Target, a peptidase inhibitor family I36 protein from Streptomyces (possibly a single domain of it): MEFKMKVGTTISALALATGALAATAVPAQAVGGCPEAKLCLYTGTNFTGLAFTAASTAACFDLRNYAGLDGNVRSYVNNLPVKATLWYYYSSSSVTIRSGGFSSNSSGTEVEDAYWVCTGDAA

Starting design, a 67-residue minibinder: MLDEMREFGKKLTDKKLKTRMEMIIAAVESIQKKVKDPEERKKYEAIHLNEFKKLKATYAEKEAAKQ

This is the structural model for those sequences.
């Protein structure tokens, strides 16, 4: 006996809920080629010169360890489900990139001068 | 100043305090490398010395609570 019809009704309801969740996902359509669920930092404007990616939602990174990125964050995409917070050395303040936030040009802003980044509440 | 910060960092076991200490050290190292003007360097270093002072106060408070 083919049981597919009986289970299909229940599975269809779950699939619709799953489909609705997928439809509400807002990957930036891979803005700048940044993968889903990652933070991406670029050394050039317009998402050129990808130098940093991270998938962690609760970690900190010393940007001085990423070639060409220290003091040179020129665009970014935050595809993480959490905020990313960046620090720059001429202040004790920070700047926050919201989940889903991106910029094609962060030159001349505090983001450009970042030396340290934490995701989520890791700081 | 960096030697004192690094030595103090060795005392830390709390993950958030350790991360804060590493951030302060990284900032001062960046200032000393990148900022050529002595007055600007002193200004920026003072910001992070104040952050170090606050971190030491937090550490002392947590140590007192262990008694």

The target site centred on the aromatic residues Trp87, Tyr115 and Trp116 in strands and Tyr89 and Tyr90 in a loop, with charged Asp62, Arg64 and Asp70 nearby. The binder's second helix lay across it, while its third helix met the target loop from Tyr89 to Ser92. Below, residues numbered up to 51 belong to the binder and those from 60 onward to the target.

All structures were predicted, and each outcome reflects a computed assessment of the interface rather than a measurement. Each variant was built on the baseline, the best design up to that point.

## Variant 1

E22R/A26S/I31L ranked far lower than the starting design. Arg22 still lay against target Trp116, and Leu31 reached Tyr90 as well as Tyr89. Ser26 formed hydrogen bonds to Asp62 and Arg64 but lost alanine's contact with Trp116. A hydroxyl may be a poor fit beside these rings, though any of the three substitutions could have been responsible.

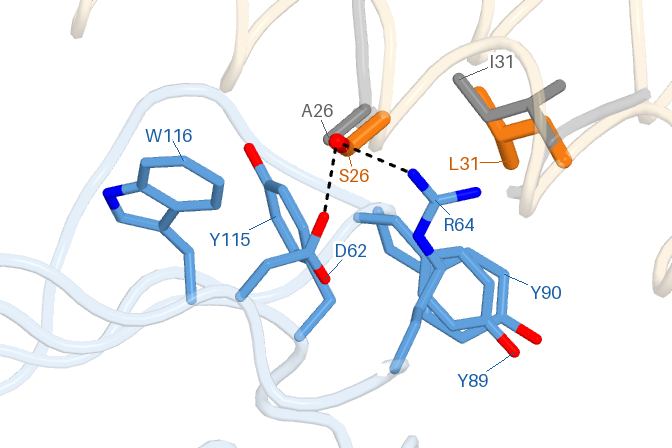
A26S and I31L near target Asp62, Arg64, Tyr89 and Trp116, with old side chains in gray, new ones in orange and target residues in blue. Dashes in these pictures mark polar contacts in a single prediction; the description keeps to bonds found in a majority of the models.

## Variant 2

A26S/A27S/S30E also ranked much worse. Ser27 donated or accepted a hydrogen bond at target Tyr115, and Glu30 formed a salt bridge with Arg64. However, Ser26 only grazed the rings that alanine had rested on, and binder Ile31 and Lys34 left Tyr89. The new polar contacts may have come at the expense of close packing.

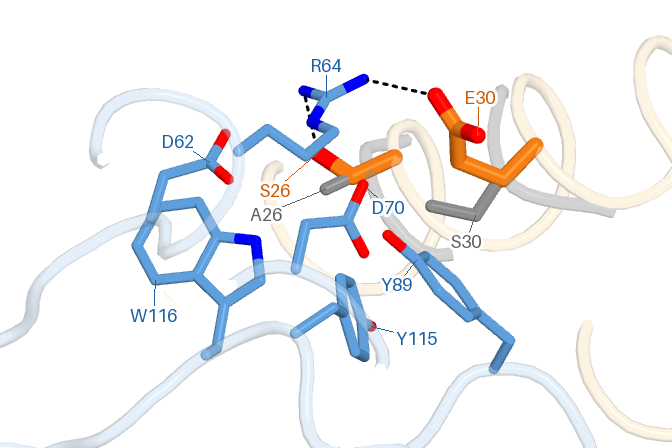
A26S and S30E beside target Arg64, Tyr89, Tyr115 and Trp116.

## Variant 3

With E22K/A26S/A27S, the design ranked far below the baseline. All three positions kept their aromatic partners, and the serines added hydrogen bonds to target Asp62, Arg64, Tyr115 and Trp116. The contacts do not explain the drop, although burying hydroxyls carries a cost in lost hydration.

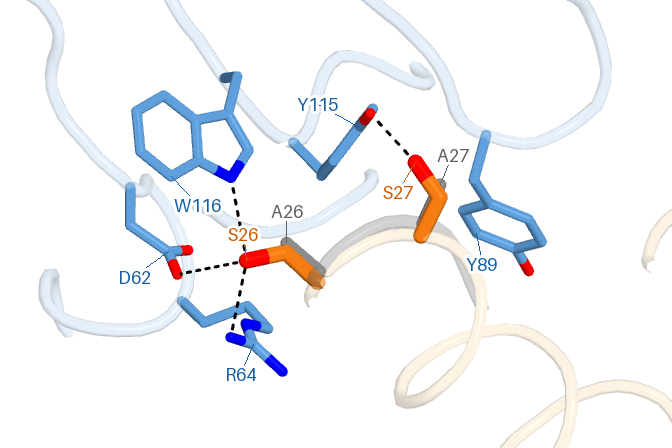
A26S and A27S with target Asp62, Arg64, Tyr115 and Trp116.

## Variant 4

V35I/E51D ranked lower. In the loop after the binder's second helix, Ile35 failed to keep valine's contact with target Tyr89. On the third helix, the shorter Asp51 hardly reached Ser92. Either loss could account for the result.

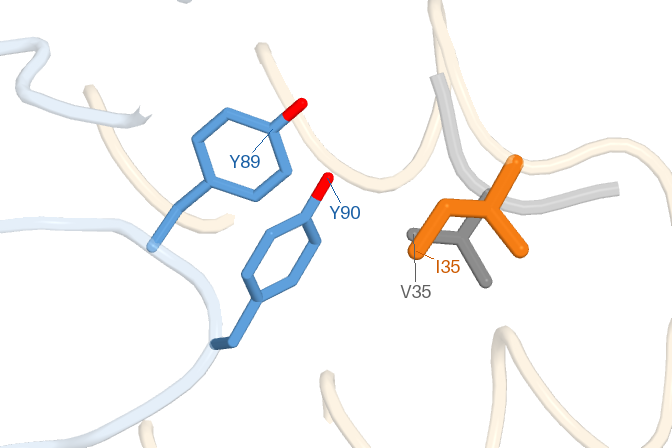
V35I near target Tyr89 and Tyr90.

## Variant 5

A much worse ranking followed K16R/Y44H/E51A. Arg16 bonded to the backbone of target Ala123 in place of Asp121, and His44 stayed against Tyr90. Ala51 lost Ser92, while binder Lys34 slipped off Tyr89. As in variant 4, shortening residue 51 accompanied a decline, but its share was not isolated.

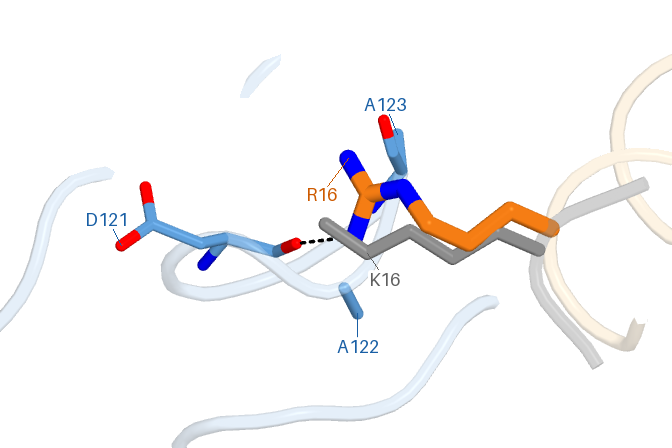
K16R beside target Asp121, Ala122 and Ala123.

## Variant 6

E22F/M23Y/K34W ranked far lower, and the binder could not be placed reliably. Glu22 and Met23 had lain against target Trp116, with Met23 also on Trp87, while Lys34 had paired with Asp70. Three rigid rings introduced together may have been too bulky for the site.

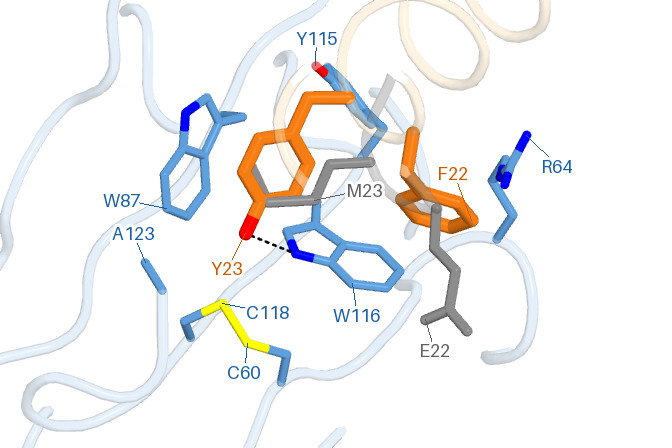
M23Y and E22F near target Trp87, Tyr115 and Trp116.

## Variant 7

E22D/K34F ranked higher and became the baseline. Asp22 kept the contact with target Trp116. At the end of the second helix, Phe34 lay across Asp70, Gly71 and Tyr89, and neighbouring Lys33 took over the salt bridge to Asp70. The binder thus gained a flat hydrophobic contact while keeping a charge pair, a plausible reason for the improvement. It came despite Lys16 losing its hold on the target's C-terminal residues and Thr19 leaving Cys60.

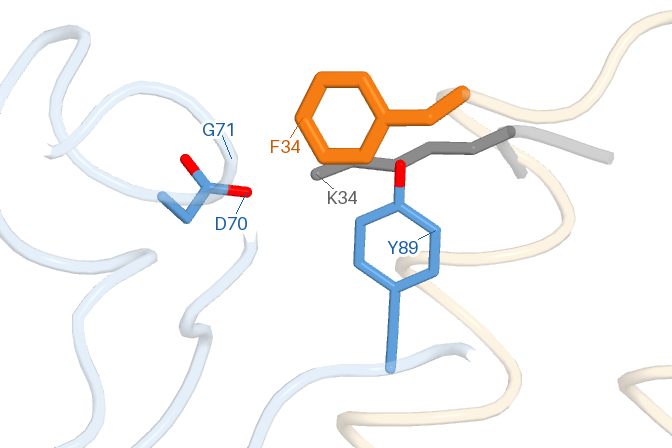
K34F against target Asp70, Gly71 and Tyr89.

## Variant 8

A26S/H48Q ranked far worse than the new baseline, with no dependable predicted complex. Ala26 had nestled against target Tyr115 and Trp116, and His48 had hydrogen-bonded to the Tyr89 backbone. The variant altered a contact on each helix, so their effects could not be separated.

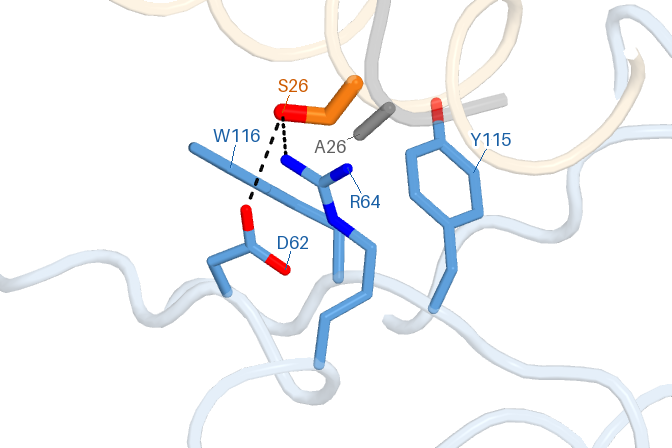
A26S near target Asp62, Arg64, Tyr115 and Trp116.

## Variant 9

D22I/A26L/A27M fell far lower in rank and left the binder's position uncertain. The replaced residues had faced target Tyr115 and Trp116. Alanines let a helix approach aromatic rings closely, and longer side chains, even hydrophobic ones, may have held it away.

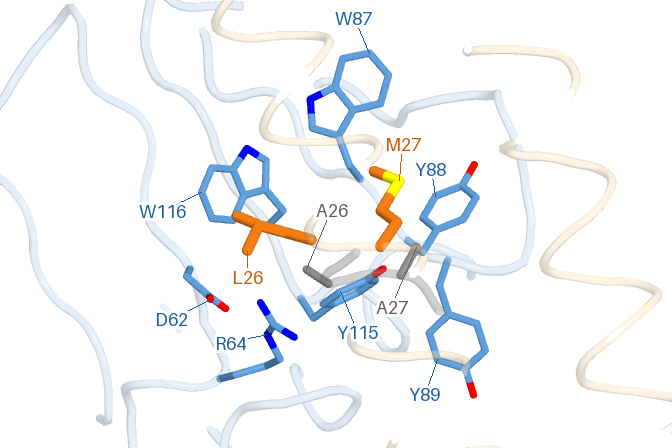
A26L and A27M among target Trp87, Tyr89, Tyr115 and Trp116.

## Variant 10

The pair E29R/K33Y ranked much lower. Glu29 had formed a salt bridge with target Arg64. Arg29 paired with Asp62 instead, but remained beside the like-charged Arg64. Tyr33 gave up the Asp70 salt bridge and found no lasting partner. Binder Ser30 gained a hydrogen bond to Asp70, apparently too little to compensate.

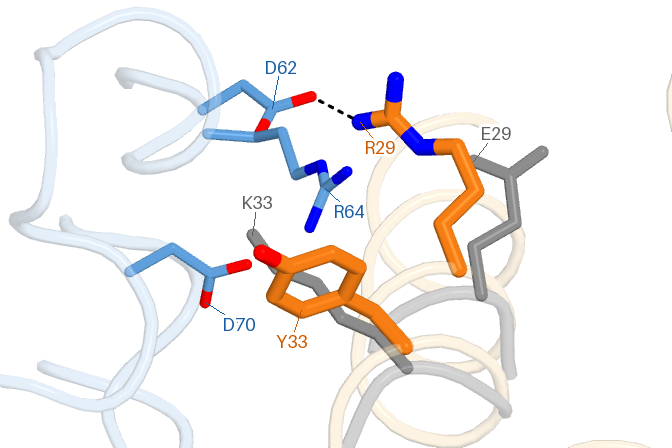
E29R and K33Y with target Asp62, Arg64 and Asp70.

## Variant 11

K16F/A26E/I31Y ranked far worse and yielded no trustworthy arrangement of the two chains. Lys16 had only brushed target Ala123, so the other substitutions seem likelier causes. A26E put a charge where a methyl group had met Tyr115 and Trp116, and I31Y added bulk next to Tyr89.

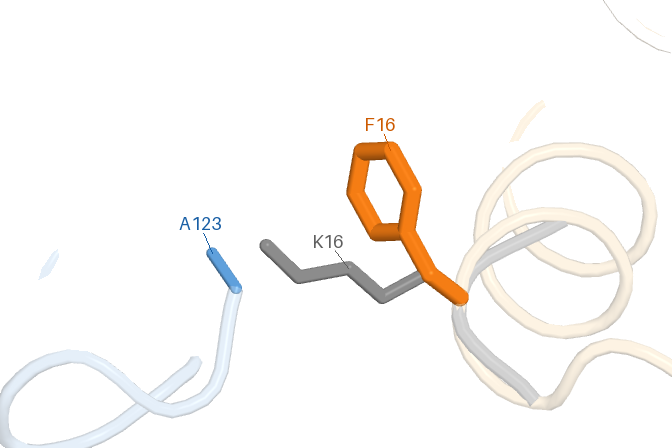
K16F near target Ala123, with the variant superposed on the earlier design's pose.

## Variant 12

For A27W/K33L/F34V the ranking was far lower, and the docking was unresolved. Tryptophan may have crowded the spot where Ala27 met target Tyr115. The other substitutions removed the charge that paired with Asp70 and the ring that covered Gly71 and Tyr89.

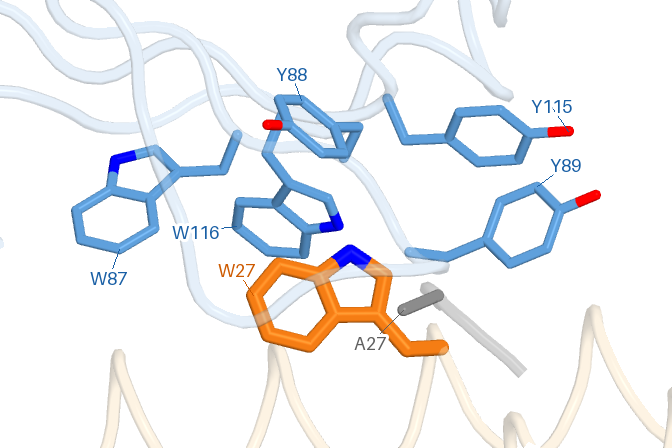
A27W among target Trp87, Tyr89, Tyr115 and Trp116.

## Variant 13

M23R/E29Q/I31T ranked better and was carried forward as the baseline, along with E22D/K34F. Arg23 kept methionine's contacts with target Trp87 and Trp116 and also lay against Tyr115, an aromatic setting that can suit a long chain with a flat, cationic tip. Gln29 replaced the salt bridge to Arg64 with a hydrogen bond and close contact. Thr31 traded hydrophobic contact with Tyr89 for a hydrogen bond to its backbone. Binder Thr19 returned to Cys60 and Ser30 reached Tyr115. The gain could be credited only to the three substitutions together.

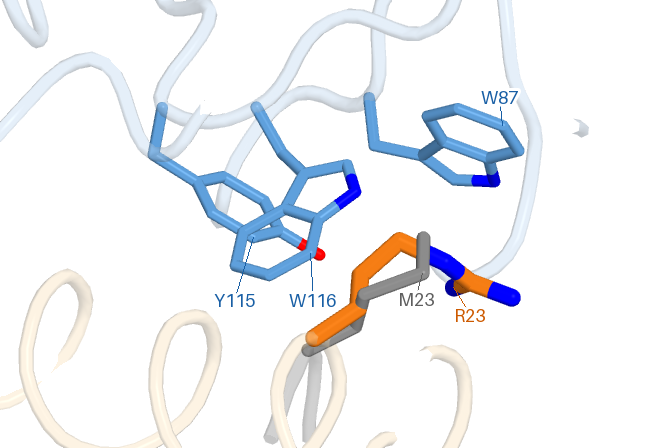
M23R against target Trp87, Tyr115 and Trp116.

## Variant 14

R23D/F34S ranked far below this baseline, and no reliable binding mode emerged. Short, polar side chains replaced Arg23, which had spanned three target rings, and Phe34, which had covered Asp70, Gly71 and Tyr89. Both ends of the helix's main contact surface were probably weakened.

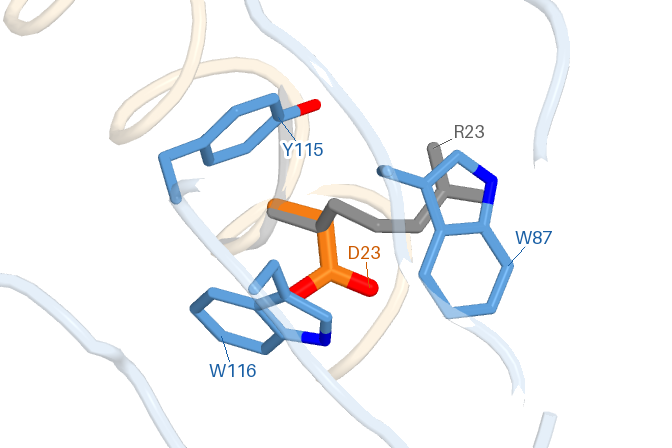
R23D near target Trp87, Tyr115 and Trp116, with the variant superposed on the earlier design's pose.

## Variant 15

H48N/E51G, confined to the third helix, ranked much worse and could not be docked with confidence. The shorter Asn48 may have missed histidine's hydrogen bond to the target Tyr89 backbone. Glycine removed the side chain that had met Ser92, and it also tends to destabilize helices.

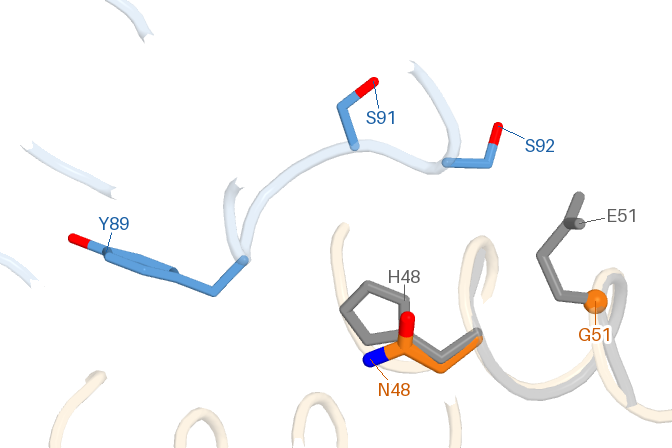
H48N and E51G near target Tyr89, Ser91 and Ser92, with the variant superposed on the earlier design's pose.

## Variant 16

F34G/I47M ranked far lower. Met47 retained target Ser91 and Ser92 and added Tyr90. Gly34, however, lost Asp70 and Gly71 and scarcely met Tyr89, and binder Thr31 lost its hydrogen bond to the Tyr89 backbone. Removal of the phenyl ring was the likelier cause.

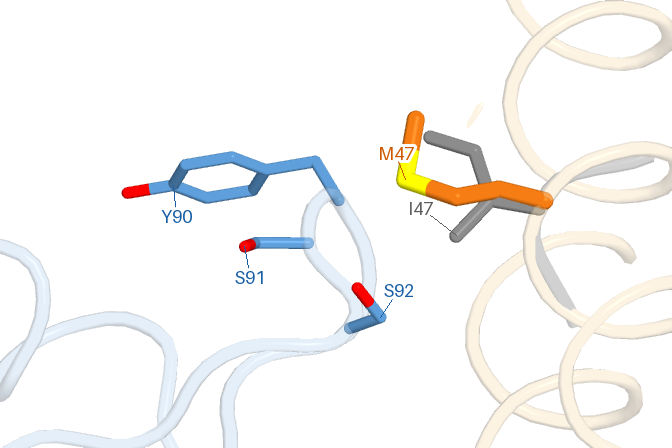
I47M beside target Tyr90, Ser91 and Ser92.

## Variant 17

R23M/A26S/T31I, which restored two starting residues, ranked far worse. Met23 no longer lay against target Tyr115, Ile31 lacked threonine's hydrogen bond to Tyr89, and the contacts gained by binder Thr19 and Ser30 disappeared. Ser26 bonded to Asp62 and Arg64, but as before, its extra hydrogen bonds did not bring a better ranking.

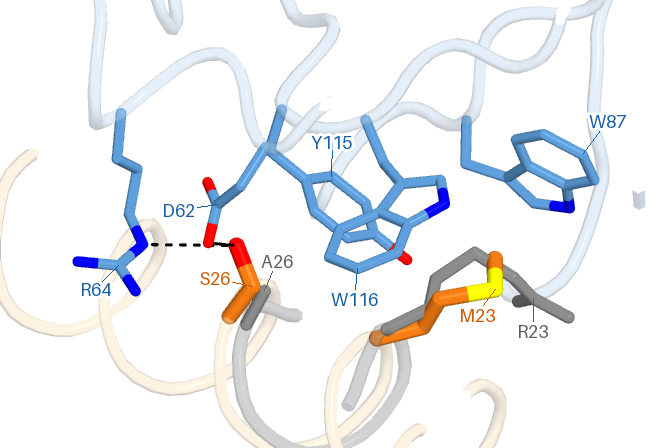
A26S and R23M with target Asp62, Arg64, Trp87, Tyr115 and Trp116.

## Overall best design

Variant 13 was the best design, carrying E22D/M23R/E29Q/I31T/K34F. It ranked far higher than the starting design, and its interface was predicted with confidence.

Final sequence: MLDEMREFGKKLTDKKLKTRMDRIIAAVQSTQKFVKDPEERKKYEAIHLNEFKKLKATYAEKEAAKQ

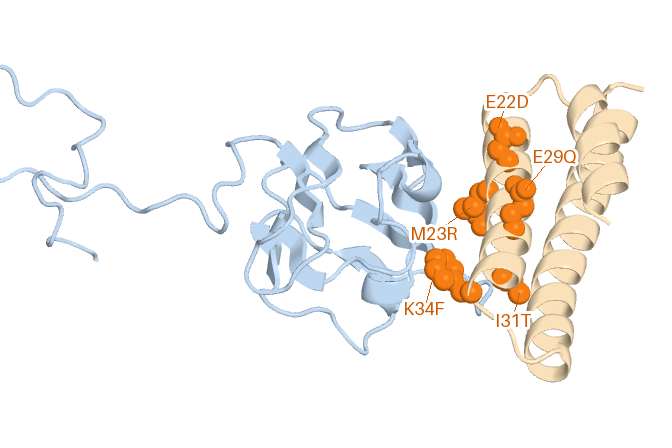
The final complex, with the target in pale blue, the binder in pale orange and side chains that differ from the start as orange spheres.

## What the target wants

The predictions favored a helix lying close against the target's aromatic residues, with a large side chain at either end of that contact. Arg23 spanned Trp87, Tyr115 and Trp116, and Phe34 covered Asp70, Gly71 and Tyr89. Between them, small nonpolar Ala26 and Ala27 fitted against Tyr115, with Ala26 also on Trp116.

The favored polar contacts were Gln29 to target Arg64, Lys33 to Asp70, and Thr31 and His48 to the Tyr89 backbone. Asp22 rested against Trp116 and Val35 against Tyr89, while Tyr44, Ile47 and Glu51 lined the loop from Tyr90 to Ser92.

The predictions argued against polar or bulky residues at 26 and 27, small residues at 34, loss of Lys33 or His48, and shorter side chains at 51. They also did not reward added hydrogen bonds as such. Because every variant combined substitutions, these preferences are inferred from patterns, and none was tested alone.